Swapping residues in a nanobody against a DUF6883 protein

The target is a bacterial DUF6883 domain-containing protein: MKLPNAEQLVVGREKIEDYLLNPTHRYGASKAHCFGQFGFRAEHWELLAQSLREHGQLHEVTKVKQSVFGPRYEVDGTLPAPDGRTPRVRTVWQHDRGQQLAPRLVTAYPLEEVEP

The starting nanobody, numbered sequentially along its chain, is: QVQLVESGGGPVEAGGSLRLSCAASGRYFSRLTLAWFRQAPGKEREFLSVLYGSDGYISIADSVKGRFTMSRDPAKITVYLQMNGLKPEDTAVYYCAAFDDDDDDDGGFDEDDGDWGQGTQVTVSS

All structures and binding outcomes here are computer predictions, not laboratory measurements.

The first design makes two swaps in the binder's CDR2 loop, Y52R/Y57P. Tyr52 rests against the target's Phe69, Asp96 and Arg104 and hydrogen bonds to Asp96, while Tyr57 lies against Gln100 and Arg104 and hydrogen bonds to Gln100. The result is expected to be a far weaker binder, and it cannot be placed reliably on the target. Losing the rings, putting a positive charge near the target's Arg104 and constraining the backbone with proline could all contribute.

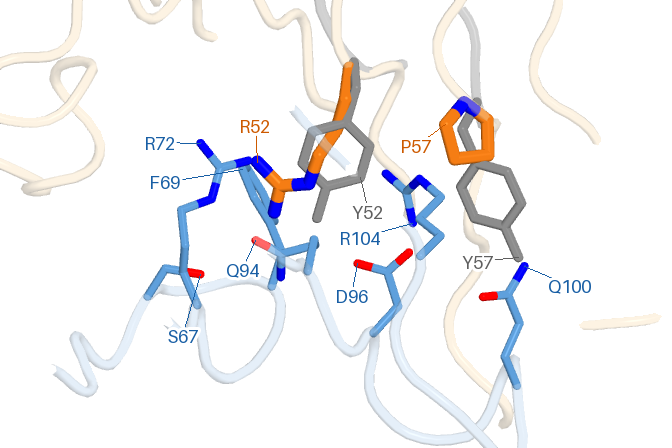
Y52R/Y57P is overlaid on the earlier pose, with old side chains in gray, new ones in orange and target residues, including Phe69, Asp96 and Arg104, in blue. Dashes in these pictures mark polar contacts in a single prediction; the discussion ignores those that don't recur across predictions.

Next comes F29Y/Y57F. The binder's Phe29, in CDR1, has no lasting contact with the target, whereas Tyr57 meets the target's Gln100 and Arg104. Predicted binding is about the same, so the starting design stays the current lead. Tyr29 finds no partner, and Phe57 loses Gln100 but remains against Arg104. This suggests that the ring at 57 matters more than its hydroxyl.

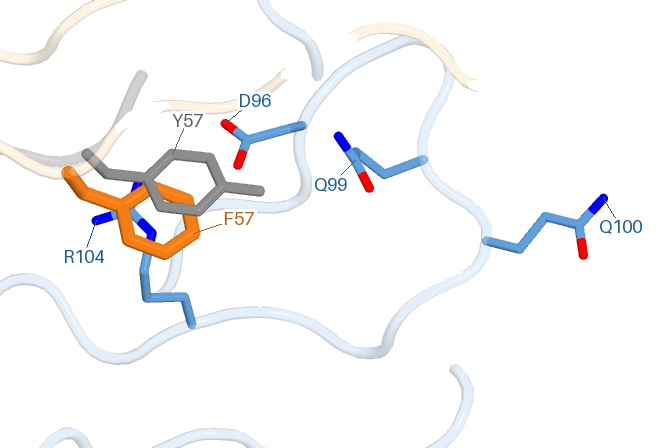
Y57F is shown with the target's Asp96, Gln99, Gln100 and Arg104.

D105G/G107S changes the binder's very acidic CDR3 loop, where Asp105 has no regular partner and Gly107 only grazes the target's Lys65 and Arg72. This design outperforms the start in silico and becomes the current lead. Gly105 brushes the target's Arg72, Val92, Val106 and Thr107, Ser107 remains a glancing contact, and the binder's Asp104 settles against the target's Tyr109. The loop may sit more comfortably, though neither swap can be credited alone.

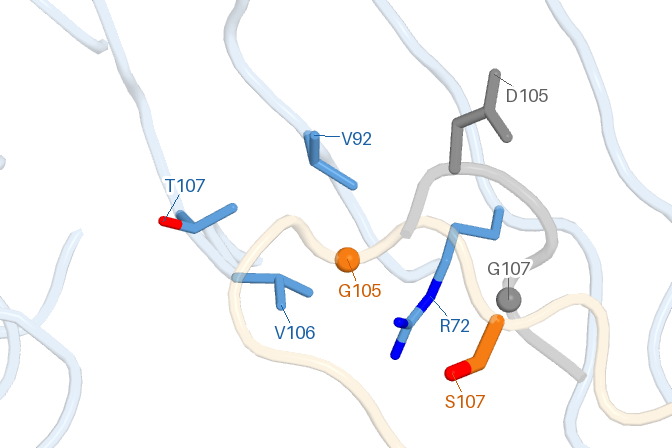
D105G/G107S appears with the old binder overlaid on the new pose, near the target's Arg72, Val92, Val106 and Thr107.

Y57R/D103F alters two binder loops. Tyr57 leans on the target's Arg104, while Asp103 touches Tyr27 and makes backbone hydrogen bonds to Tyr19 and Lys31. The pair is predicted to impair binding severely, and no trustworthy pose emerges. Arg57 may repel the target's Arg104, and a phenylalanine may suit the polar surroundings of position 103 poorly.

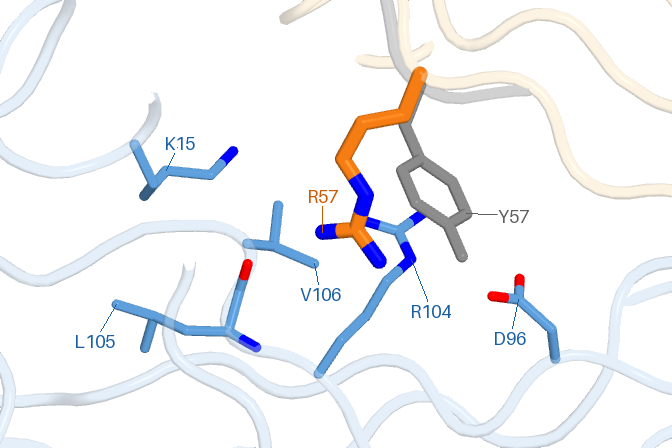
Y57R is overlaid on the earlier pose beside the target's Lys15, Asp96 and Arg104.

G105D/G108D replaces two CDR3 glycines. Gly105 lightly touches the target around Arg72 and Val106, and Gly108 skims Lys65, Gln66 and Ser67. Together the swaps are predicted to improve binding, and both are kept. The restored Asp105 now forms a salt bridge with the target's Lys31 and rests on its Tyr109, while Asp108 just reaches Lys65. The binder's Asp104 trades the target's Tyr109 for packing and a hydrogen bond with Tyr19, although Asp55 loses its salt bridge to the target's Arg104. A better match between the loop's acids and the target's lysines and tyrosines may explain the gain.

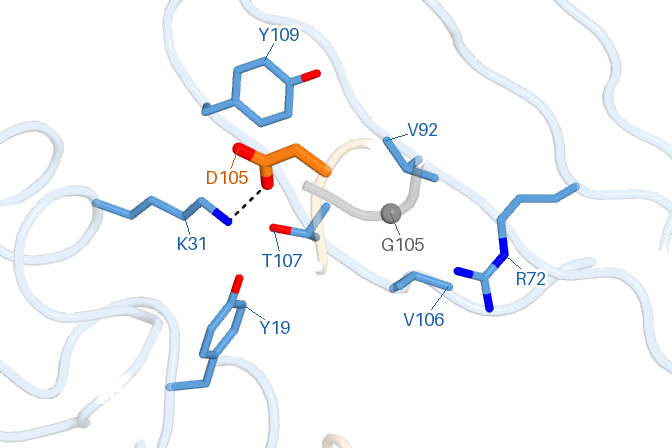
G105D is shown among target residues including Tyr19, Lys31 and Tyr109.

In Y57E/F109Y, the binder's Tyr57 starts out against the target's Arg104. Phe109, in CDR3, sits on the target's Ser67 and Phe69 and shares a backbone-to-backbone hydrogen bond with Val68. This design underperforms badly in silico. Its placement is too uncertain to read contacts from, but both swaps make a packing side chain more polar, which may be the cost.

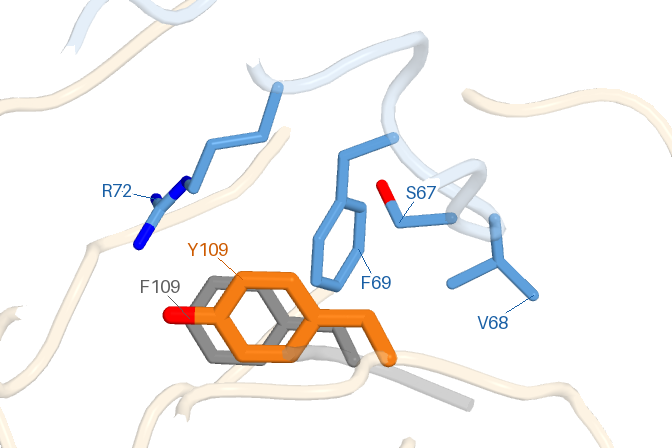
F109Y is shown with the target's Ser67, Val68, Phe69 and Arg72.

S30D adds a charge to CDR1, where Ser30 makes faint contact with the target's Tyr27. The swap is expected to hurt. Asp30 has no steady partner, and the binder's Asp104 shifts its packing from the target's Tyr19 to Thr107. Yet Asp55 regains its salt bridge and Ser59 gains a hydrogen bond to the target's Asp96, so the contacts give no clear explanation.

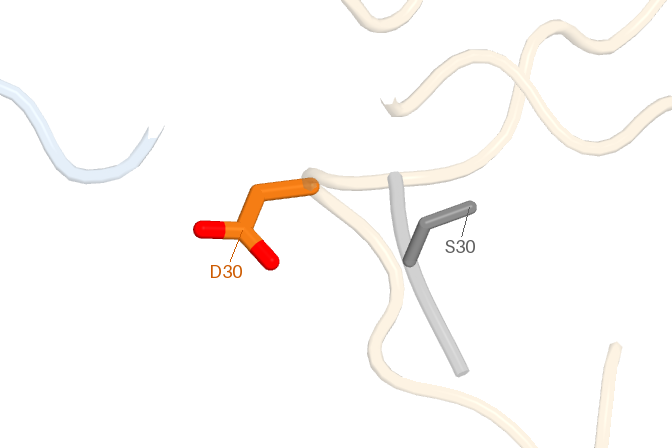
S30D appears with the old binder overlaid on the new pose and no target residue near enough to draw.

One position along, R31Q replaces an arginine that lies against the target's Tyr27. It is predicted to diminish binding sharply. Gln31 hardly reaches the ring, and although the binder's Ser30 moves against it, Asp104 loses its hold on the target's Tyr19. Arginine's long side chain and flat, charged tip probably suit an aromatic partner better.

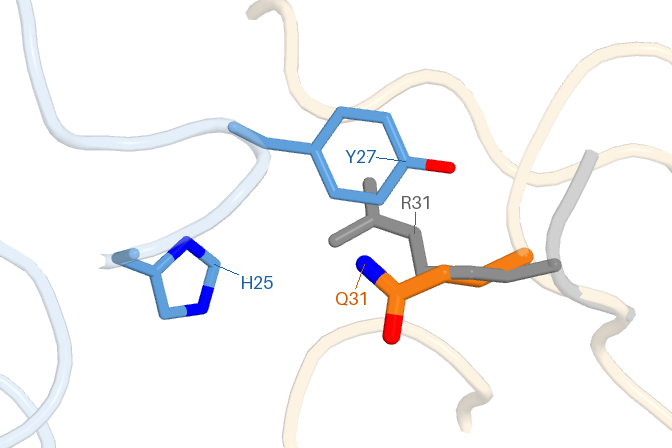
R31Q is shown beside the target's His25 and Tyr27.

D110G removes a CDR3 aspartate that only brushes the target's Val68. This swap is predicted to boost binding and joins the current lead. Gly110 is just as peripheral, but the binder's Ser107 gains a backbone hydrogen bond to the target's Lys65, Asp55 again pairs with Arg104, and Asp106 no longer sits close to the like-charged Glu74. Extra flexibility or reduced charge may let the loop settle better.

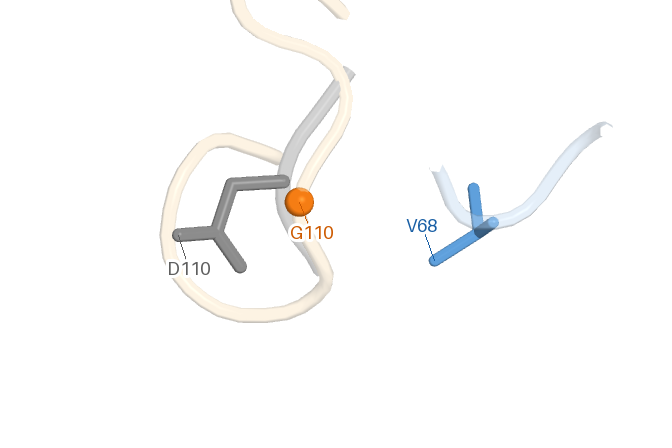
D110G is shown next to the target's Val68.

S30D/F109Y follows. The binder's Ser30 now has no consistent contact, while Phe109 still rests on the target's Ser67 and Phe69. The design is expected to be a much weaker binder. Asp30 stays unengaged and Tyr109 keeps the old contacts, but Asp104 lets go of the target's Tyr19, and Ser107 switches its backbone hydrogen bond from Lys65 to Arg72. Either swap might be unsettling CDR3.

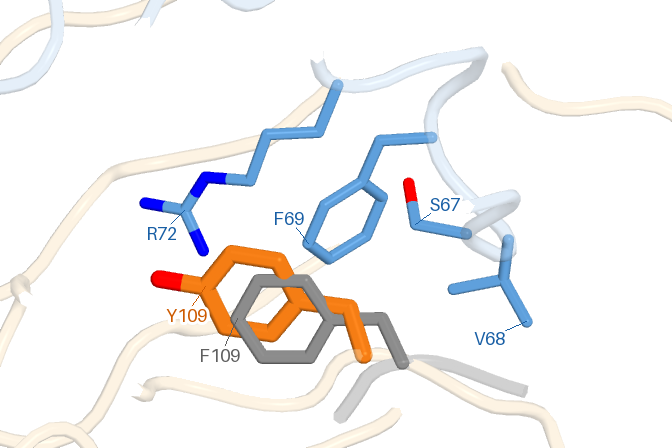
The F109Y swap appears beside the target's Ser67, Val68, Phe69 and Arg72.

F109Y alone adds just a hydroxyl to the binder ring that sits on the target's Ser67 and Phe69. It is expected to hurt a great deal. Tyr109 retains those contacts and the backbone bond to Val68, and also reaches Arg72. Elsewhere, the binder's Asp104 loses the target's Tyr19, and Asp106 loses a salt bridge with Lys65. A plausible reason is that the hydroxyl is costly to bury without a hydrogen bond partner.

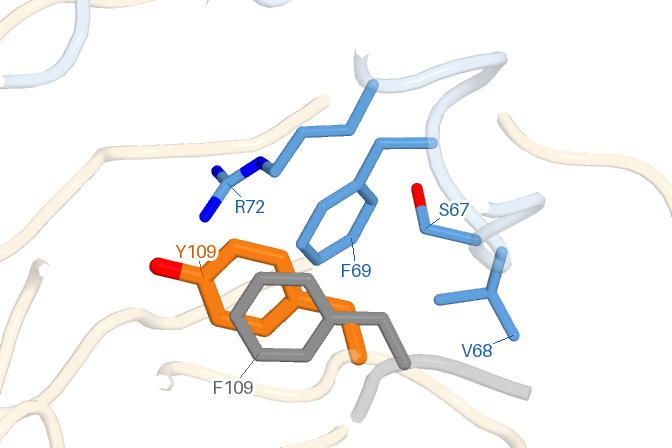
F109Y is drawn with the target's Ser67, Val68, Phe69 and Arg72.

F99Y/F109Y adds hydroxyls to two CDR3 rings: Phe99, which touches the target's Val68 and Phe69, and Phe109, which touches Ser67 and Phe69. In silico, it underperforms the current lead by a wide margin. Both tyrosines keep their partners, while the binder's Asp103 displaces Asp104 at the target's Tyr19. This fits a greasy patch that disfavors polar groups, though the effect of F99Y itself is unknown.

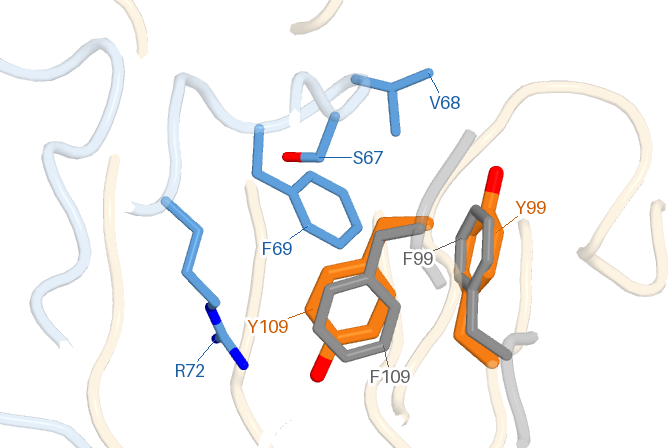
F99Y/F109Y is shown with the target's Ser67, Val68, Phe69 and Arg72.

D101E lengthens a CDR3 acid that has no stable contact with the target. A large drop in binding is predicted. Glu101 has no partner either, but the binder loses Asp104's packing on the target's Tyr19, Ser107's bond to Lys65 and Phe109's contact with Ser67. Asp101 may therefore help shape the loop from within.

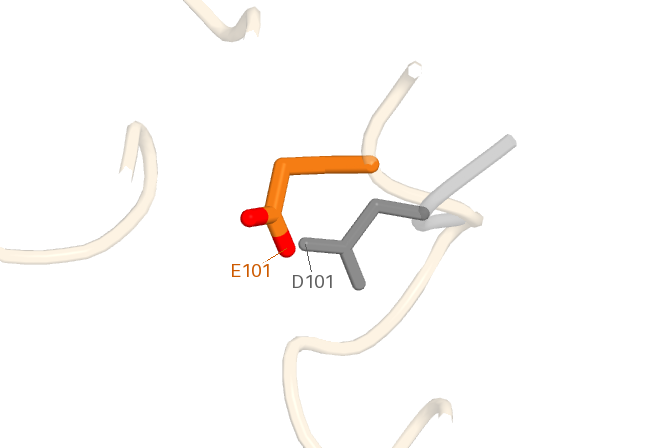
D101E is shown with no target residue close enough to draw.

R31K/F109Y changes the binder's arginine on the target's Tyr27 and its phenylalanine on Ser67 and Phe69. These swaps are predicted to impair binding greatly. Lys31 fails to hold Tyr27, the binder's Tyr109 adds a contact with Arg72, and Asp106 and Ser107 lose their bonds to the target's Lys65. Positive charge alone seems insufficient to engage Tyr27, although F109Y could account for the outcome.

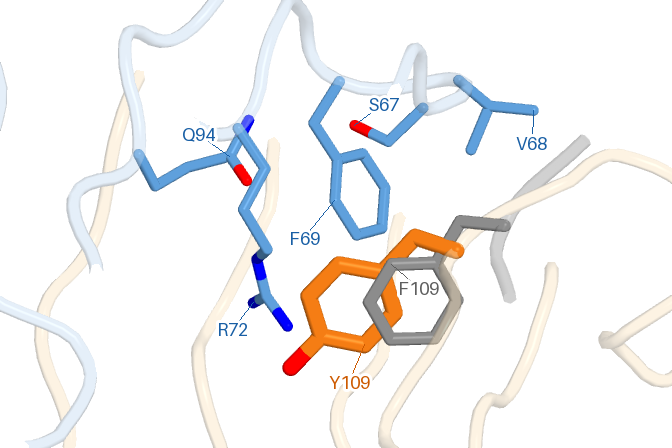
F109Y appears among the target's Ser67, Val68, Phe69, Arg72 and Gln94.

G53A adds a methyl group to a CDR2 glycine with no persistent target contact. A far weaker binder is expected. Ala53 is also unengaged, and the binder's Asp104 parts from the target's Tyr19. Local contacts do not explain this, but the turn may need a backbone shape that favors glycine.

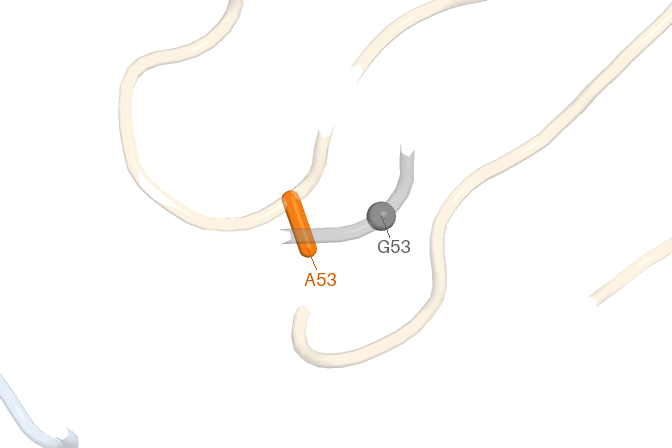
G53A is shown with no target residue in drawing range.

D101E/F109Y combines swaps at the binder's Asp101, which lacks a target partner, and Phe109, which lies on the target's Ser67 and Phe69. The combination underperforms heavily in silico. Glu101 remains unpaired, Tyr109 again reaches the target's Arg72, and Ser107 loses its bond to Lys65. Each swap is unfavorable alone, and neither appears to rescue the other.

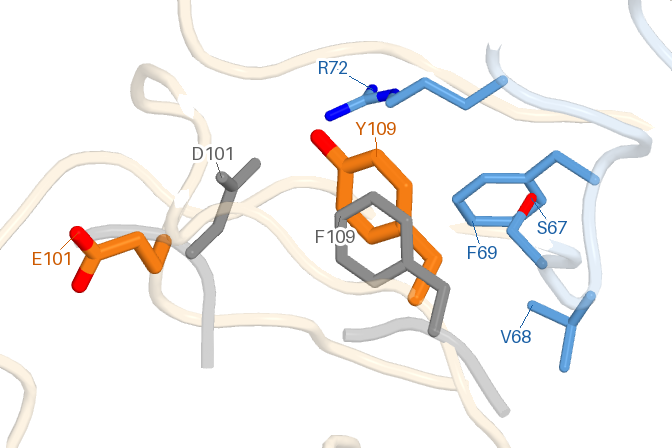
D101E/F109Y is shown with the target's Ser67, Val68, Phe69 and Arg72.

S30D/Y57E introduces two acids into the binder. Ser30 has no steady contact, while Tyr57 hydrogen bonds to the target's Gln100 and leans on Arg104. The change is predicted to diminish binding substantially. Asp30 forms a salt bridge with the target's Arg26, and Glu57 keeps Arg104 but loses Gln100. CDR3 also slips, with Asp103 taking over the target's Tyr19 and Asp104 taking Lys31. The new charge pair apparently cannot offset the lost ring and shifted loop.

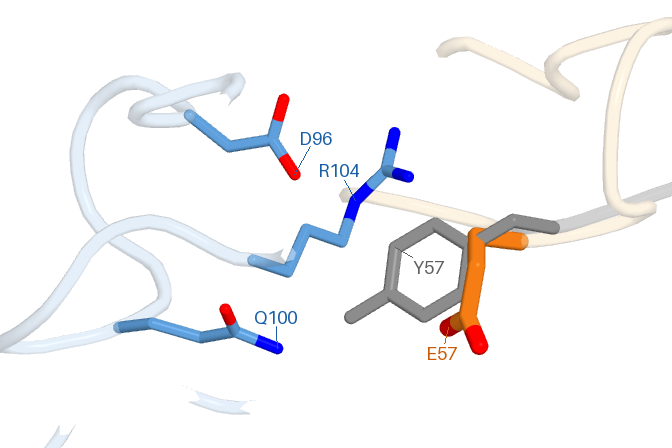
Y57E is shown beside the target's Asp96, Gln100 and Arg104.

Y57E/F109Y returns, now on a current lead that includes Gly110. The binder's Tyr57 meets the target's Gln100 and Arg104, and Phe109 meets Ser67 and Phe69. The pair is again expected to hurt badly. Glu57 forms a salt bridge with Arg104 and Tyr109 reaches Arg72, but the binder's Asp104 loses the target's Tyr19. Since F109Y is so costly alone, the share due to Glu57 is unclear.

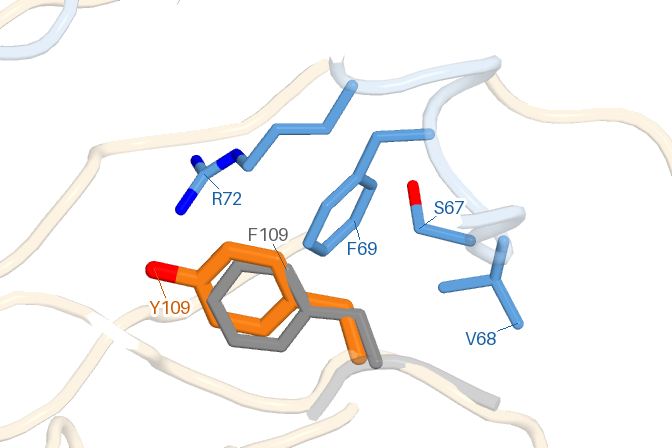
F109Y is pictured with the target's Ser67, Val68, Phe69 and Arg72.

The best design overall carries G107S/G108D/D110G, with position 105 back at its original aspartate, and is expected to be a far stronger binder than the start: QVQLVESGGGPVEAGGSLRLSCAASGRYFSRLTLAWFRQAPGKEREFLSVLYGSDGYISIADSVKGRFTMSRDPAKITVYLQMNGLKPEDTAVYYCAAFDDDDDDDSDFGEDDGDWGQGTQVTVSS

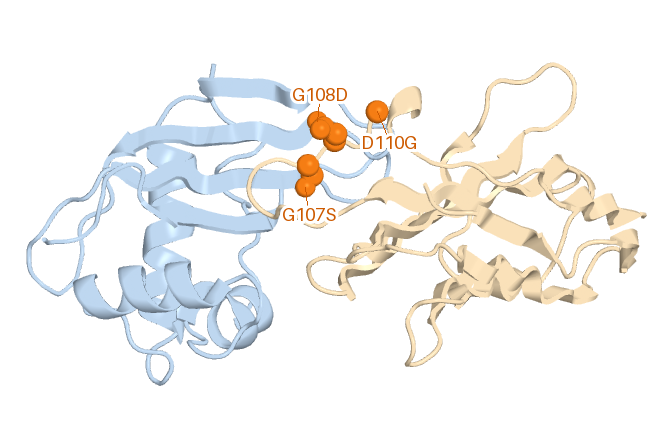
The whole final complex shows the target in pale blue, the binder in pale orange and the side chains changed by G107S/G108D/D110G as orange spheres.

The predictions favor a binder that wraps the target's Phe69 and neighboring Val68 in a largely nonpolar pocket, built here from Thr33, Ala35, Phe37, Phe47, Val50, Phe99 and Phe109. Position 109 does much better as phenylalanine than as tyrosine. Around that core, they favor Arg31 against the target's Tyr27 and, on evidence from paired swaps only, aromatic rings at 52 and 57 near the target's Asp96 and Arg104. The binder's Asp55 adds salt bridges to Lys15 and Arg104.

In CDR3, the predictions reward well-placed acids: Asp104 at the target's Tyr19, Asp105 at Lys31, and Asp106 and Asp108 at Lys65, supported by the binder's Ser107 and a glycine at 110. They argue against an aspartate at binder position 30, and against enlarging Gly53 or Asp101, which seem to matter even without steady contact with the target.